# Fitting a nanobody to the helix and strand of a YlxP-like protein

A glutamate projects from a helix of the target, a YlxP-like protein, and the starting nanobody meets it with both hydrogen bonds and nonpolar side chains. Nearby, a target strand offers its backbone for pairing.

Target sequence: MFTGTVVFDLLLPGDSRSLKAKRSYVRPIVAALRRVEVSAAEVGALDLHGRAEIGVAVVAATAAHVREVLDSCERLVATRPEVELLSVRRRLHGADD

Starting nanobody (VHH) sequence: EVQLVESGGGLVQPGGSLRLSCAASGFTFSNHIMSWVRQAPGKGLEWVATIFTRGSYTDYVDSVKGRFTISRDNAKKSLYLQMNSLRAEDTAVYYCAAGFRRGGGNRFRIRYRGQGTLVTVSS

The predicted pose of the binder on its target:
């Protein structure tokens, strides 16, 4: 069993000046990620209006499959209009099984 | 501090090939989507290609598809652009970029870029 995680660090548009405005950018991204059948949530920068960290977790039988799913998540986030993807921090667990 | 240093530019005849390199330092290279952008003499910046963090996804402006190949080596903190079948309209300063965001139309944002390397395609 292999487990993968990724954190996407996002810069939100300049009109994101409240936590309510921030949710309008973050909620659709989290919903889109969940449709890939991964666990997804906002996990950091919770008090910041102009930034968001979105975390993803996935399990699969192979490391290759985990990487493919995380690649799909990266593409999904990187192609969202109006947000800037600042960094992508991945971890893979179970590689020494 | 973030540094991106491009190399490999030069003068080449139409139909020729060049390989550009970019050495990155001052940030965790493997965590960043990377791009090449270019600026022809007297023109604005044009997006050329983007490569995702693992290198499994790439995208290109239509005018270079099939001729240019973007690649990366995360262990060497390096970005590459292989340019084949070069044309006069490819003449530009080429920049290695991080933090690229593609907007609607021609609009995009670059967080970091290097000083560029000049590519001249001329007879």
């Amino acid at each position: 069993m292999f487990t993968g995680t990724v954190v996407f660090d996002l810069l939100l548009p300049g009109d994101s000046r409240s936590l309510k405005a921030k949710r309008s950018y973050v909620r659709p991204i989290v919903a889109a990620l969940r449709r890939v059948e991964v666990s997804a949530a906002e996990v950091g920068a919770l008090d910041l209006h102009g930034r968001a960290e979105i975390g993803v977790a996935v399990v699969a039988a192979t490391a290759a499959h985990v990487r493919e799913v995380l690649d799909s998540c990266e593409r999904l986030v990187a192609t969202r209009p109006e947000v800037e993807l600042l960094s992508v921090r991945r971890r893979l667990h179970g590689a020494d099984d | 501090e973030v540094q991106l240093v491009e190399s490999g530019g030069g003068l080449v005849q139409p139909g020729g090939s060049l390989r550009l390199s970019c050495a990155a330092s001052g940030f965790t290279f493997s965590n960043h989507i990377m791009s090449w952008v270019r600026q022809a003499p007297g023109k604005g910046l044009e997006w050329v290609a983007t490569i995702f963090t693992r290198g499994s996804y790439t995208d290109y402006v239509d005018s270079v598809k099939g001729r240019f190949t973007i690649s990366r080596d995360n262990a060497k903190k390096s970005l590459y652009l292989q340019m084949n079948s070069l044309r006069a309209e490819d003449t530009a300063v080429y920049y290695c970029a991080a933090g690229f965001r593609r907007g609607g139309g021609n609009r995009f944002r670059i967080r970091y870029r290097g000083q560029g390397t000049l590519v001249t395609v001329s007879s």

All structures here are predicted, and every outcome is computed from them rather than measured. Numbering runs sequentially along each chain and follows no antibody scheme. Each design makes one replacement in the binder and is compared with the reference, the best design so far.

## CDR3 and the end of the target helix

Replacing glycine 105 with serine in CDR3 improves the modelled interface. Neither residue keeps a steady contact with the target, but the neighbours shift. Binder Arg102 gains a hydrogen bond to the backbone of target Pro81, while binder Arg101 loses its hold on target Glu82 and its packing against Val83. Serine is less flexible than glycine, so it may act by reshaping the loop. Ser105 is carried forward.

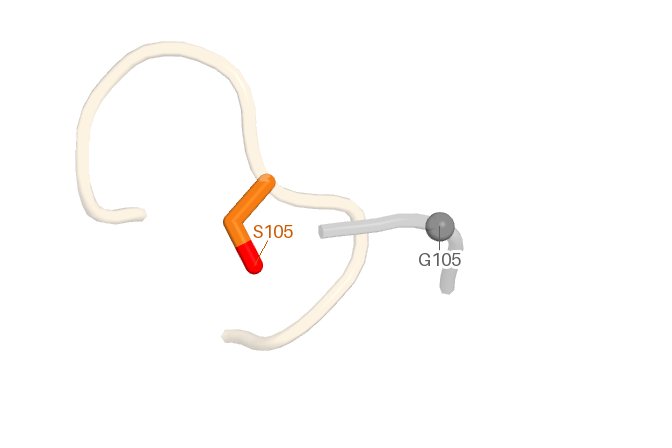
Glycine 105 (gray) to serine (orange), with the old binder laid onto the new pose; target residues, blue in close-ups, are too distant to be drawn here. Throughout, dashed lines are the polar contacts of just the one model drawn; the description keeps to bonds found in a majority of the models.

With arginine 101 changed to tyrosine, the design scores above the reference. The arginine had been left without a stable partner, whereas the tyrosine rests against target Ala78 and pairs its backbone with that of Leu85. Binder Phe100 also settles onto target Glu84 and Leu86. An aromatic ring plausibly suits the small nonpolar alanine better than a charged chain does, helping CDR3 line up with the strand. Tyr101 joins the reference.

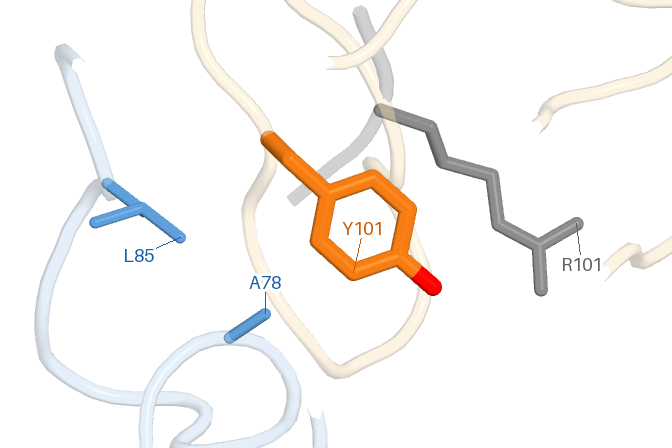
Arginine 101 to tyrosine beside target Ala78 and Leu85, with the old binder laid onto the new pose.

## CDR2 on the helix, CDR1 on the strand

Changing tyrosine 57 to leucine in CDR2 ranks far worse. Leucine still touches target Arg75, but binder Phe52 no longer does, and a new contact between binder Ile33 and target Leu85 does not make up for it. Flat rings stack well against arginine, and a branched side chain may be unable to support that arrangement.

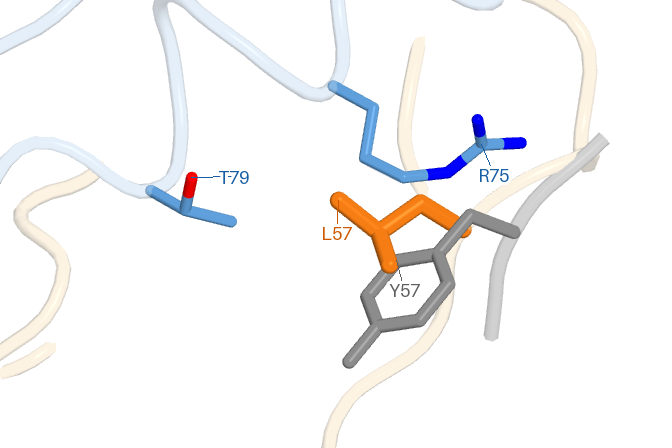
Tyrosine 57 to leucine, with target Arg75 and Thr79.

In CDR1, asparagine 31 to isoleucine comes out far behind in the prediction. The backbone hydrogen bond to target Val88 survives, as does packing on Val88 and Arg89, and isoleucine even reaches Ser87. These contacts do not explain the drop.

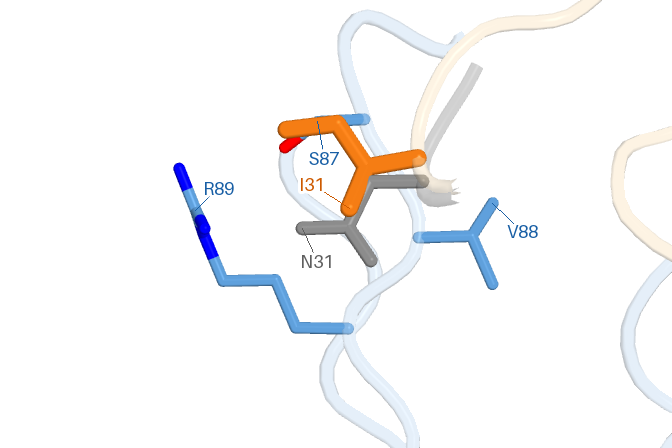
Asparagine 31 to isoleucine, with target Ser87, Val88 and Arg89.

Asparagine 31 to leucine also scores below the reference, though by less. Leucine makes the same contacts with target Val88 and Arg89 as asparagine. Perhaps a purely aliphatic side chain is a poor fit beside the charged arginine, but the contacts leave the cause open.

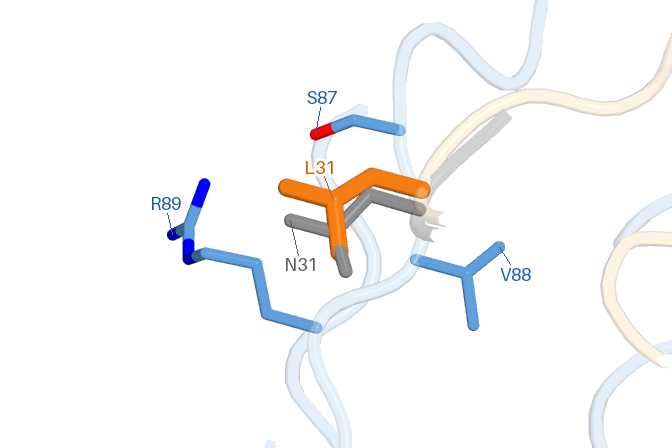
Asparagine 31 to leucine, with target Ser87, Val88 and Arg89.

Back in CDR2, serine 56 to proline makes the modelled interface deteriorate. Serine lies against target Asp71, which proline only grazes. Binder Arg54 also loses its salt bridge to Asp71 and its packing on target Arg67. Proline has no hydroxyl and constrains the backbone, either of which could unsettle this loop.

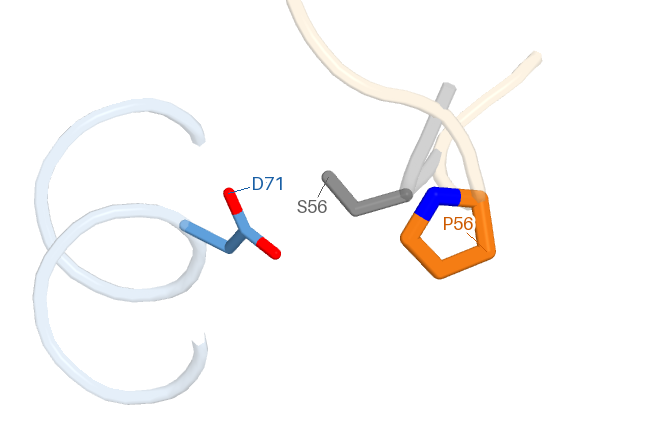
Serine 56 to proline, with target Asp71.

## Along the target helix

Replacing glycine 103 with tyrosine leaves the nanobody far less likely to bind, by the model. In the reference, this CDR3 glycine forms backbone hydrogen bonds with target Ala78 and Arg80, where the helix gives way to a loop. The variant cannot be placed reliably, so its contacts are unknown. Such a close backbone approach probably leaves no room for a ring.

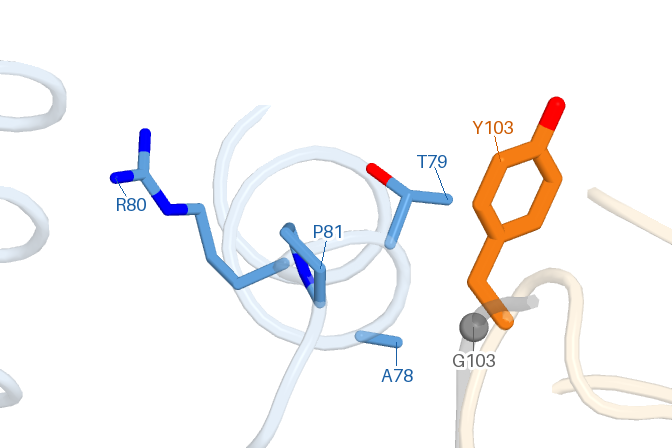
Glycine 103 to tyrosine, with target Ala78, Thr79, Arg80 and Pro81.

Serine 56 to tyrosine ranks far below the reference. Tyrosine keeps the contact with target Asp71, but binder Arg54 stops packing against both Asp71 and Arg67 of the target. The ring may crowd its neighbour. Together with the proline result, this suggests that position 56 suits a small polar residue.

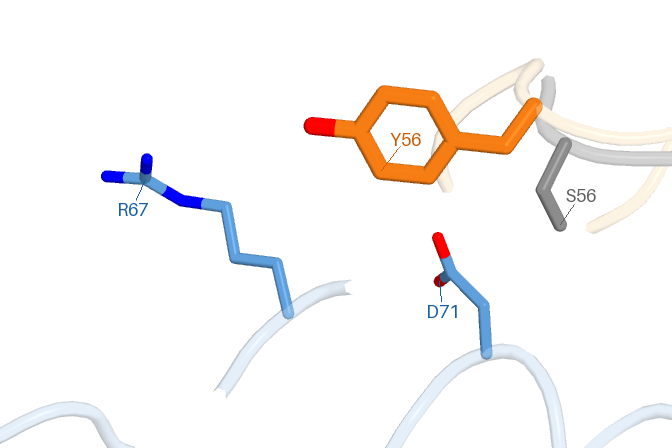
Serine 56 to tyrosine, with target Arg67 and Asp71.

The design with tyrosine 57 changed to phenylalanine comes out behind in the prediction. The ring still lies on target Arg75, and the setback is smaller than with leucine. Both ring and hydroxyl therefore seem useful, although no specific contact accounts for the hydroxyl's part.

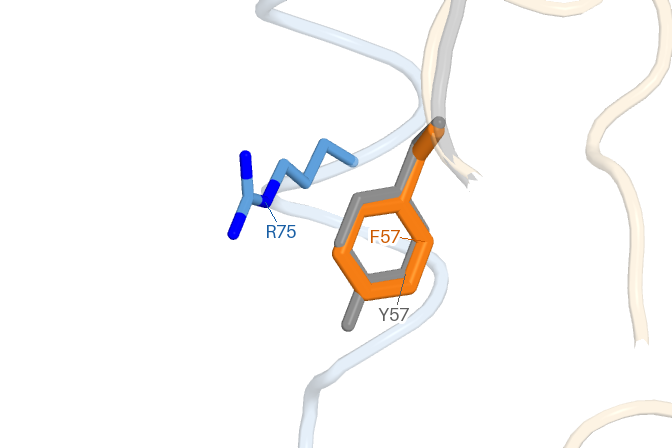
Tyrosine 57 to phenylalanine, with target Arg75.

## Between helix and strand

When isoleucine 33 in CDR1 becomes arginine, the modelled interface deteriorates sharply. Isoleucine only brushes target Glu74, Ala78 and Leu85, yet with arginine the model finds no dependable binding arrangement. Despite the nearby glutamate, a long charged chain may be hard to accommodate in this partly nonpolar space.

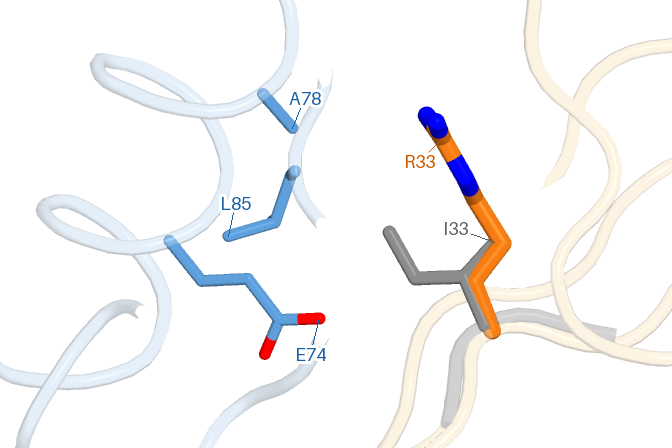
Isoleucine 33 to arginine, with the variant laid onto the earlier design's pose beside target Glu74, Ala78 and Leu85.

Glycine 99 to lysine in CDR3 scores far below the reference. The glycine sits just within reach of target Leu85 and Leu86, and the lysine variant has no trustworthy placement. As at position 33, a residue that makes little contact may still occupy a spot with little tolerance for bulk or charge.

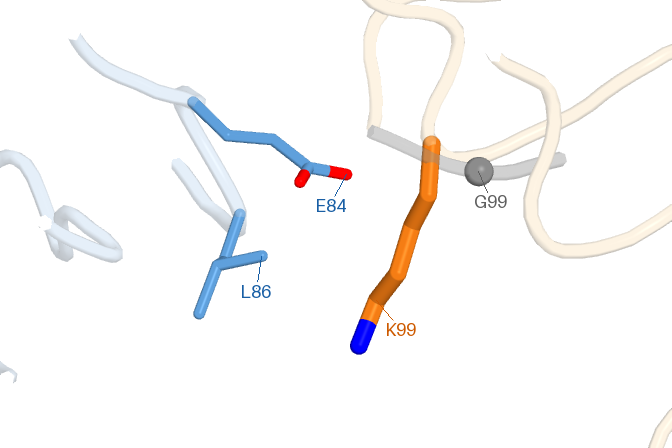
Glycine 99 to lysine, with target Glu84 and Leu86.

## CDR2 and the acidic side chains of the helix

Changing arginine 54 to serine comes out ahead in the prediction. Arginine formed a salt bridge with target Asp71, but it also pressed its positive charge against target Arg67 and Arg90. Serine engages Asp71 through a hydrogen bond and avoids those like charges. Relief from repulsion probably outweighs the lost salt bridge and packing, a reason to judge any charge by all its neighbours. Ser54 is carried forward with Tyr101 and Ser105.

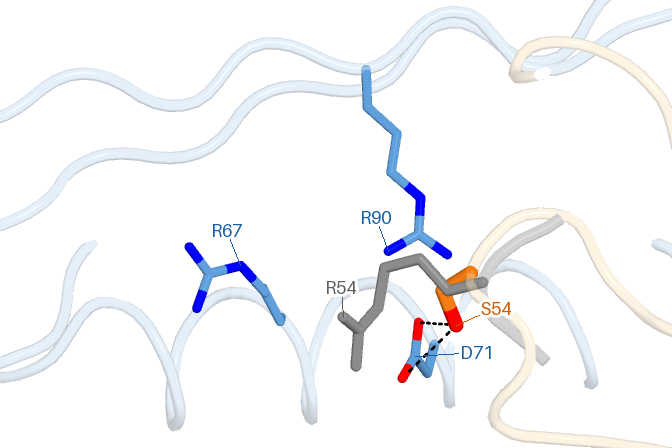
Arginine 54 to serine, with target Arg67, Asp71 and Arg90.

Against this new reference, threonine 53 to serine ranks worse. Serine preserves the backbone and side-chain hydrogen bonds to target Glu74 but gives up the packing on Glu74 and Val88. Elsewhere, binder Ser56 gains packing on target Asp71, and binder Gly103 loses its bond to target Arg80. Threonine's methyl group appears to fill useful space between helix and strand.

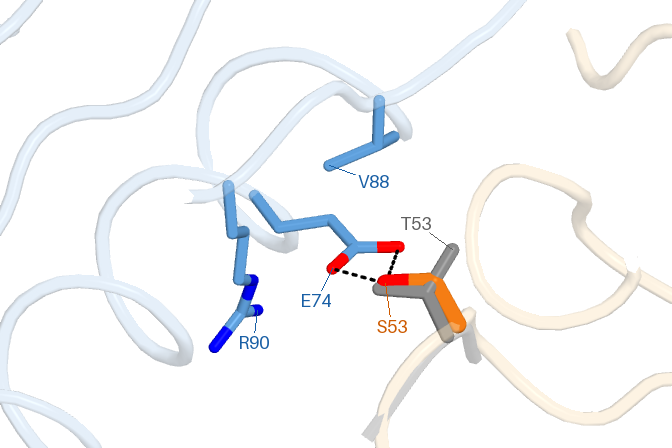
Threonine 53 to serine, with target Glu74, Val88 and Arg90.

## The target loop and strand

Arginine 102 to glutamine in CDR3 is less likely to bind, by the model. Arginine lies across target Pro81, Val83 and Glu84, whereas glutamine merely skims Arg80 and Pro81. The backbone bond between binder Gly103 and target Arg80 disappears too. Arginine's reach, and perhaps its charge near Glu84, seems to help seat the loop.

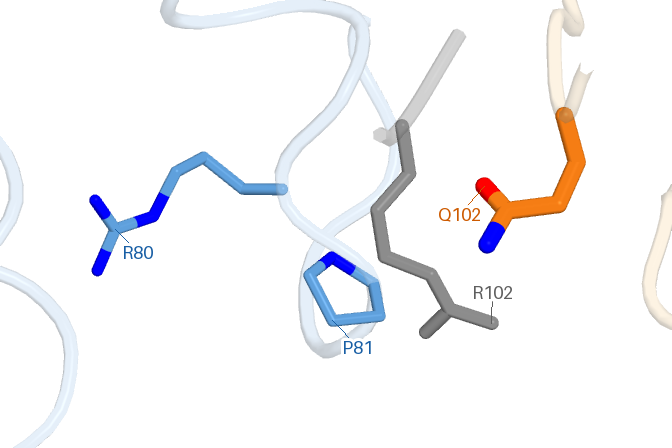
Arginine 102 to glutamine beside target Arg80 and Pro81, with the old binder laid onto the new pose.

Replacing asparagine 31 with tyrosine leaves the ranking essentially unchanged. Tyrosine retains the backbone bond to target Val88 and the packing on Val88 and Arg89. Size alone is thus unlikely to explain the isoleucine and leucine results, and a polar group may be what matters. The reference keeps Asn31.

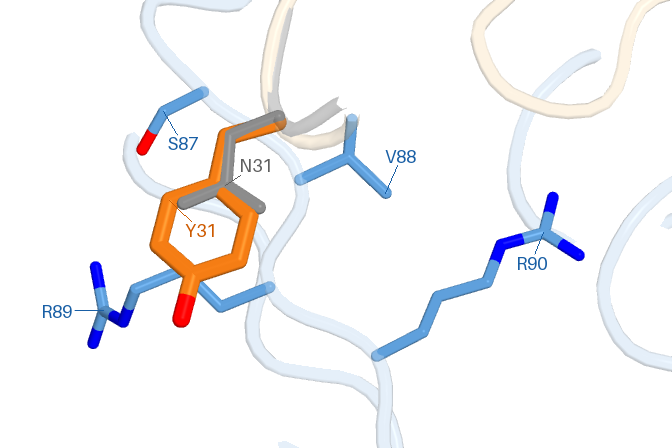
Asparagine 31 to tyrosine, with target Ser87, Val88, Arg89 and Arg90.

With arginine 109 in CDR3 changed to valine, the design scores below the reference. A salt bridge to target Glu84 becomes simple packing. Binder Arg102 also slips off target Val83, and binder Gly103 loses its bond to target Arg80. Unlike the arginine at position 54, this one has an acidic partner without close like charges on the target, which may be why it is worth keeping.

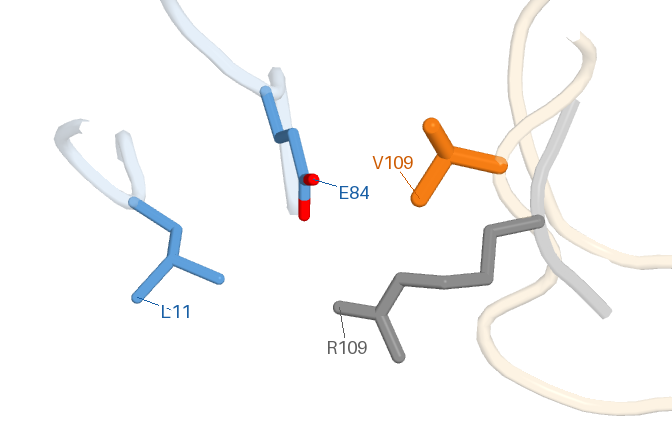
Arginine 109 to valine, with target Leu11 and Glu84.

The modelled interface deteriorates on changing tyrosine 101 to aspartate. The packing on target Ala78 and the backbone bond to Leu85 vanish, and aspartate finds no lasting partner. Binder Phe100 leaves target Glu84 and Leu86, and binder Arg102 leaves target Pro81. Contacts seen in the starting design return, from binder His32 to the target's Leu86 backbone and from binder Arg111 to target Glu84, but they do not compensate. Losing the ring and adding negative charge near Glu84 may both contribute.

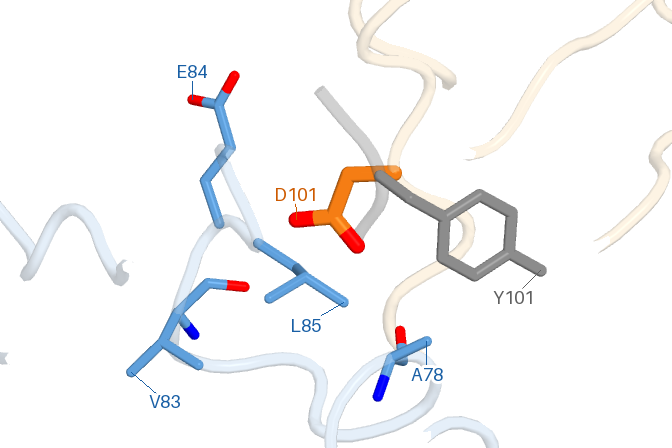
Tyrosine 101 to aspartate, with target Ala78, Val83, Glu84 and Leu85.

## The whole interface

The best design overall combines arginine 54 to serine, arginine 101 to tyrosine and glycine 105 to serine. It ranks far better than the start, and its interface is predicted with confidence.

Final sequence: EVQLVESGGGLVQPGGSLRLSCAASGFTFSNHIMSWVRQAPGKGLEWVATIFTSGSYTDYVDSVKGRFTISRDNAKKSLYLQMNSLRAEDTAVYYCAAGFYRGGSNRFRIRYRGQGTLVTVSS

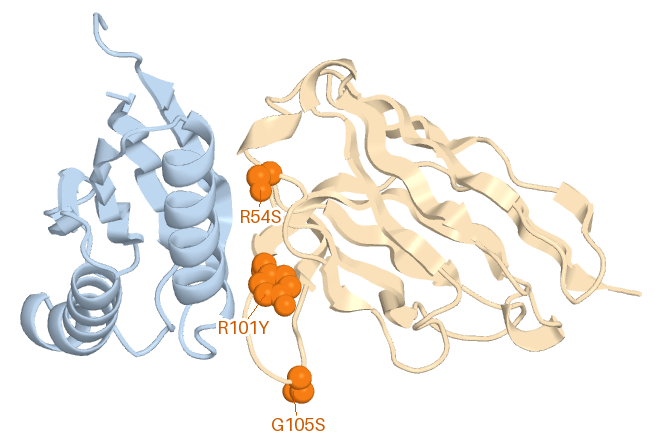
The final complex, with the target pale blue, the binder pale orange and the side chains that differ from the start as orange spheres.

On the helix, the predictions favor small polar residues at binder positions 54 and 56, where serines hydrogen-bond to target Asp71. They favor threonine at 53, which both bonds to and packs on target Glu74. Aromatic rings cover the rest, with binder Phe52 and Tyr57 on target Arg75 and binder Tyr101 on target Ala78.

Backbone pairing anchors the binder on either side in the model: Asn31 with target Val88, Tyr101 with target Leu85, and Gly103 with target Ala78 and Arg80. Around target Glu84, the preferred design uses Phe100 and Arg102 for packing and Arg109 for a salt bridge, while Ser105 seems to help indirectly.

The predictions disfavor bulky or charged replacements like those tried at binder positions 33, 99 and 103, aliphatic side chains at 31 and 57, and proline or a large ring at 56. They also argue against either charge at 101, and against a positive charge at 54, next to the target's own arginines.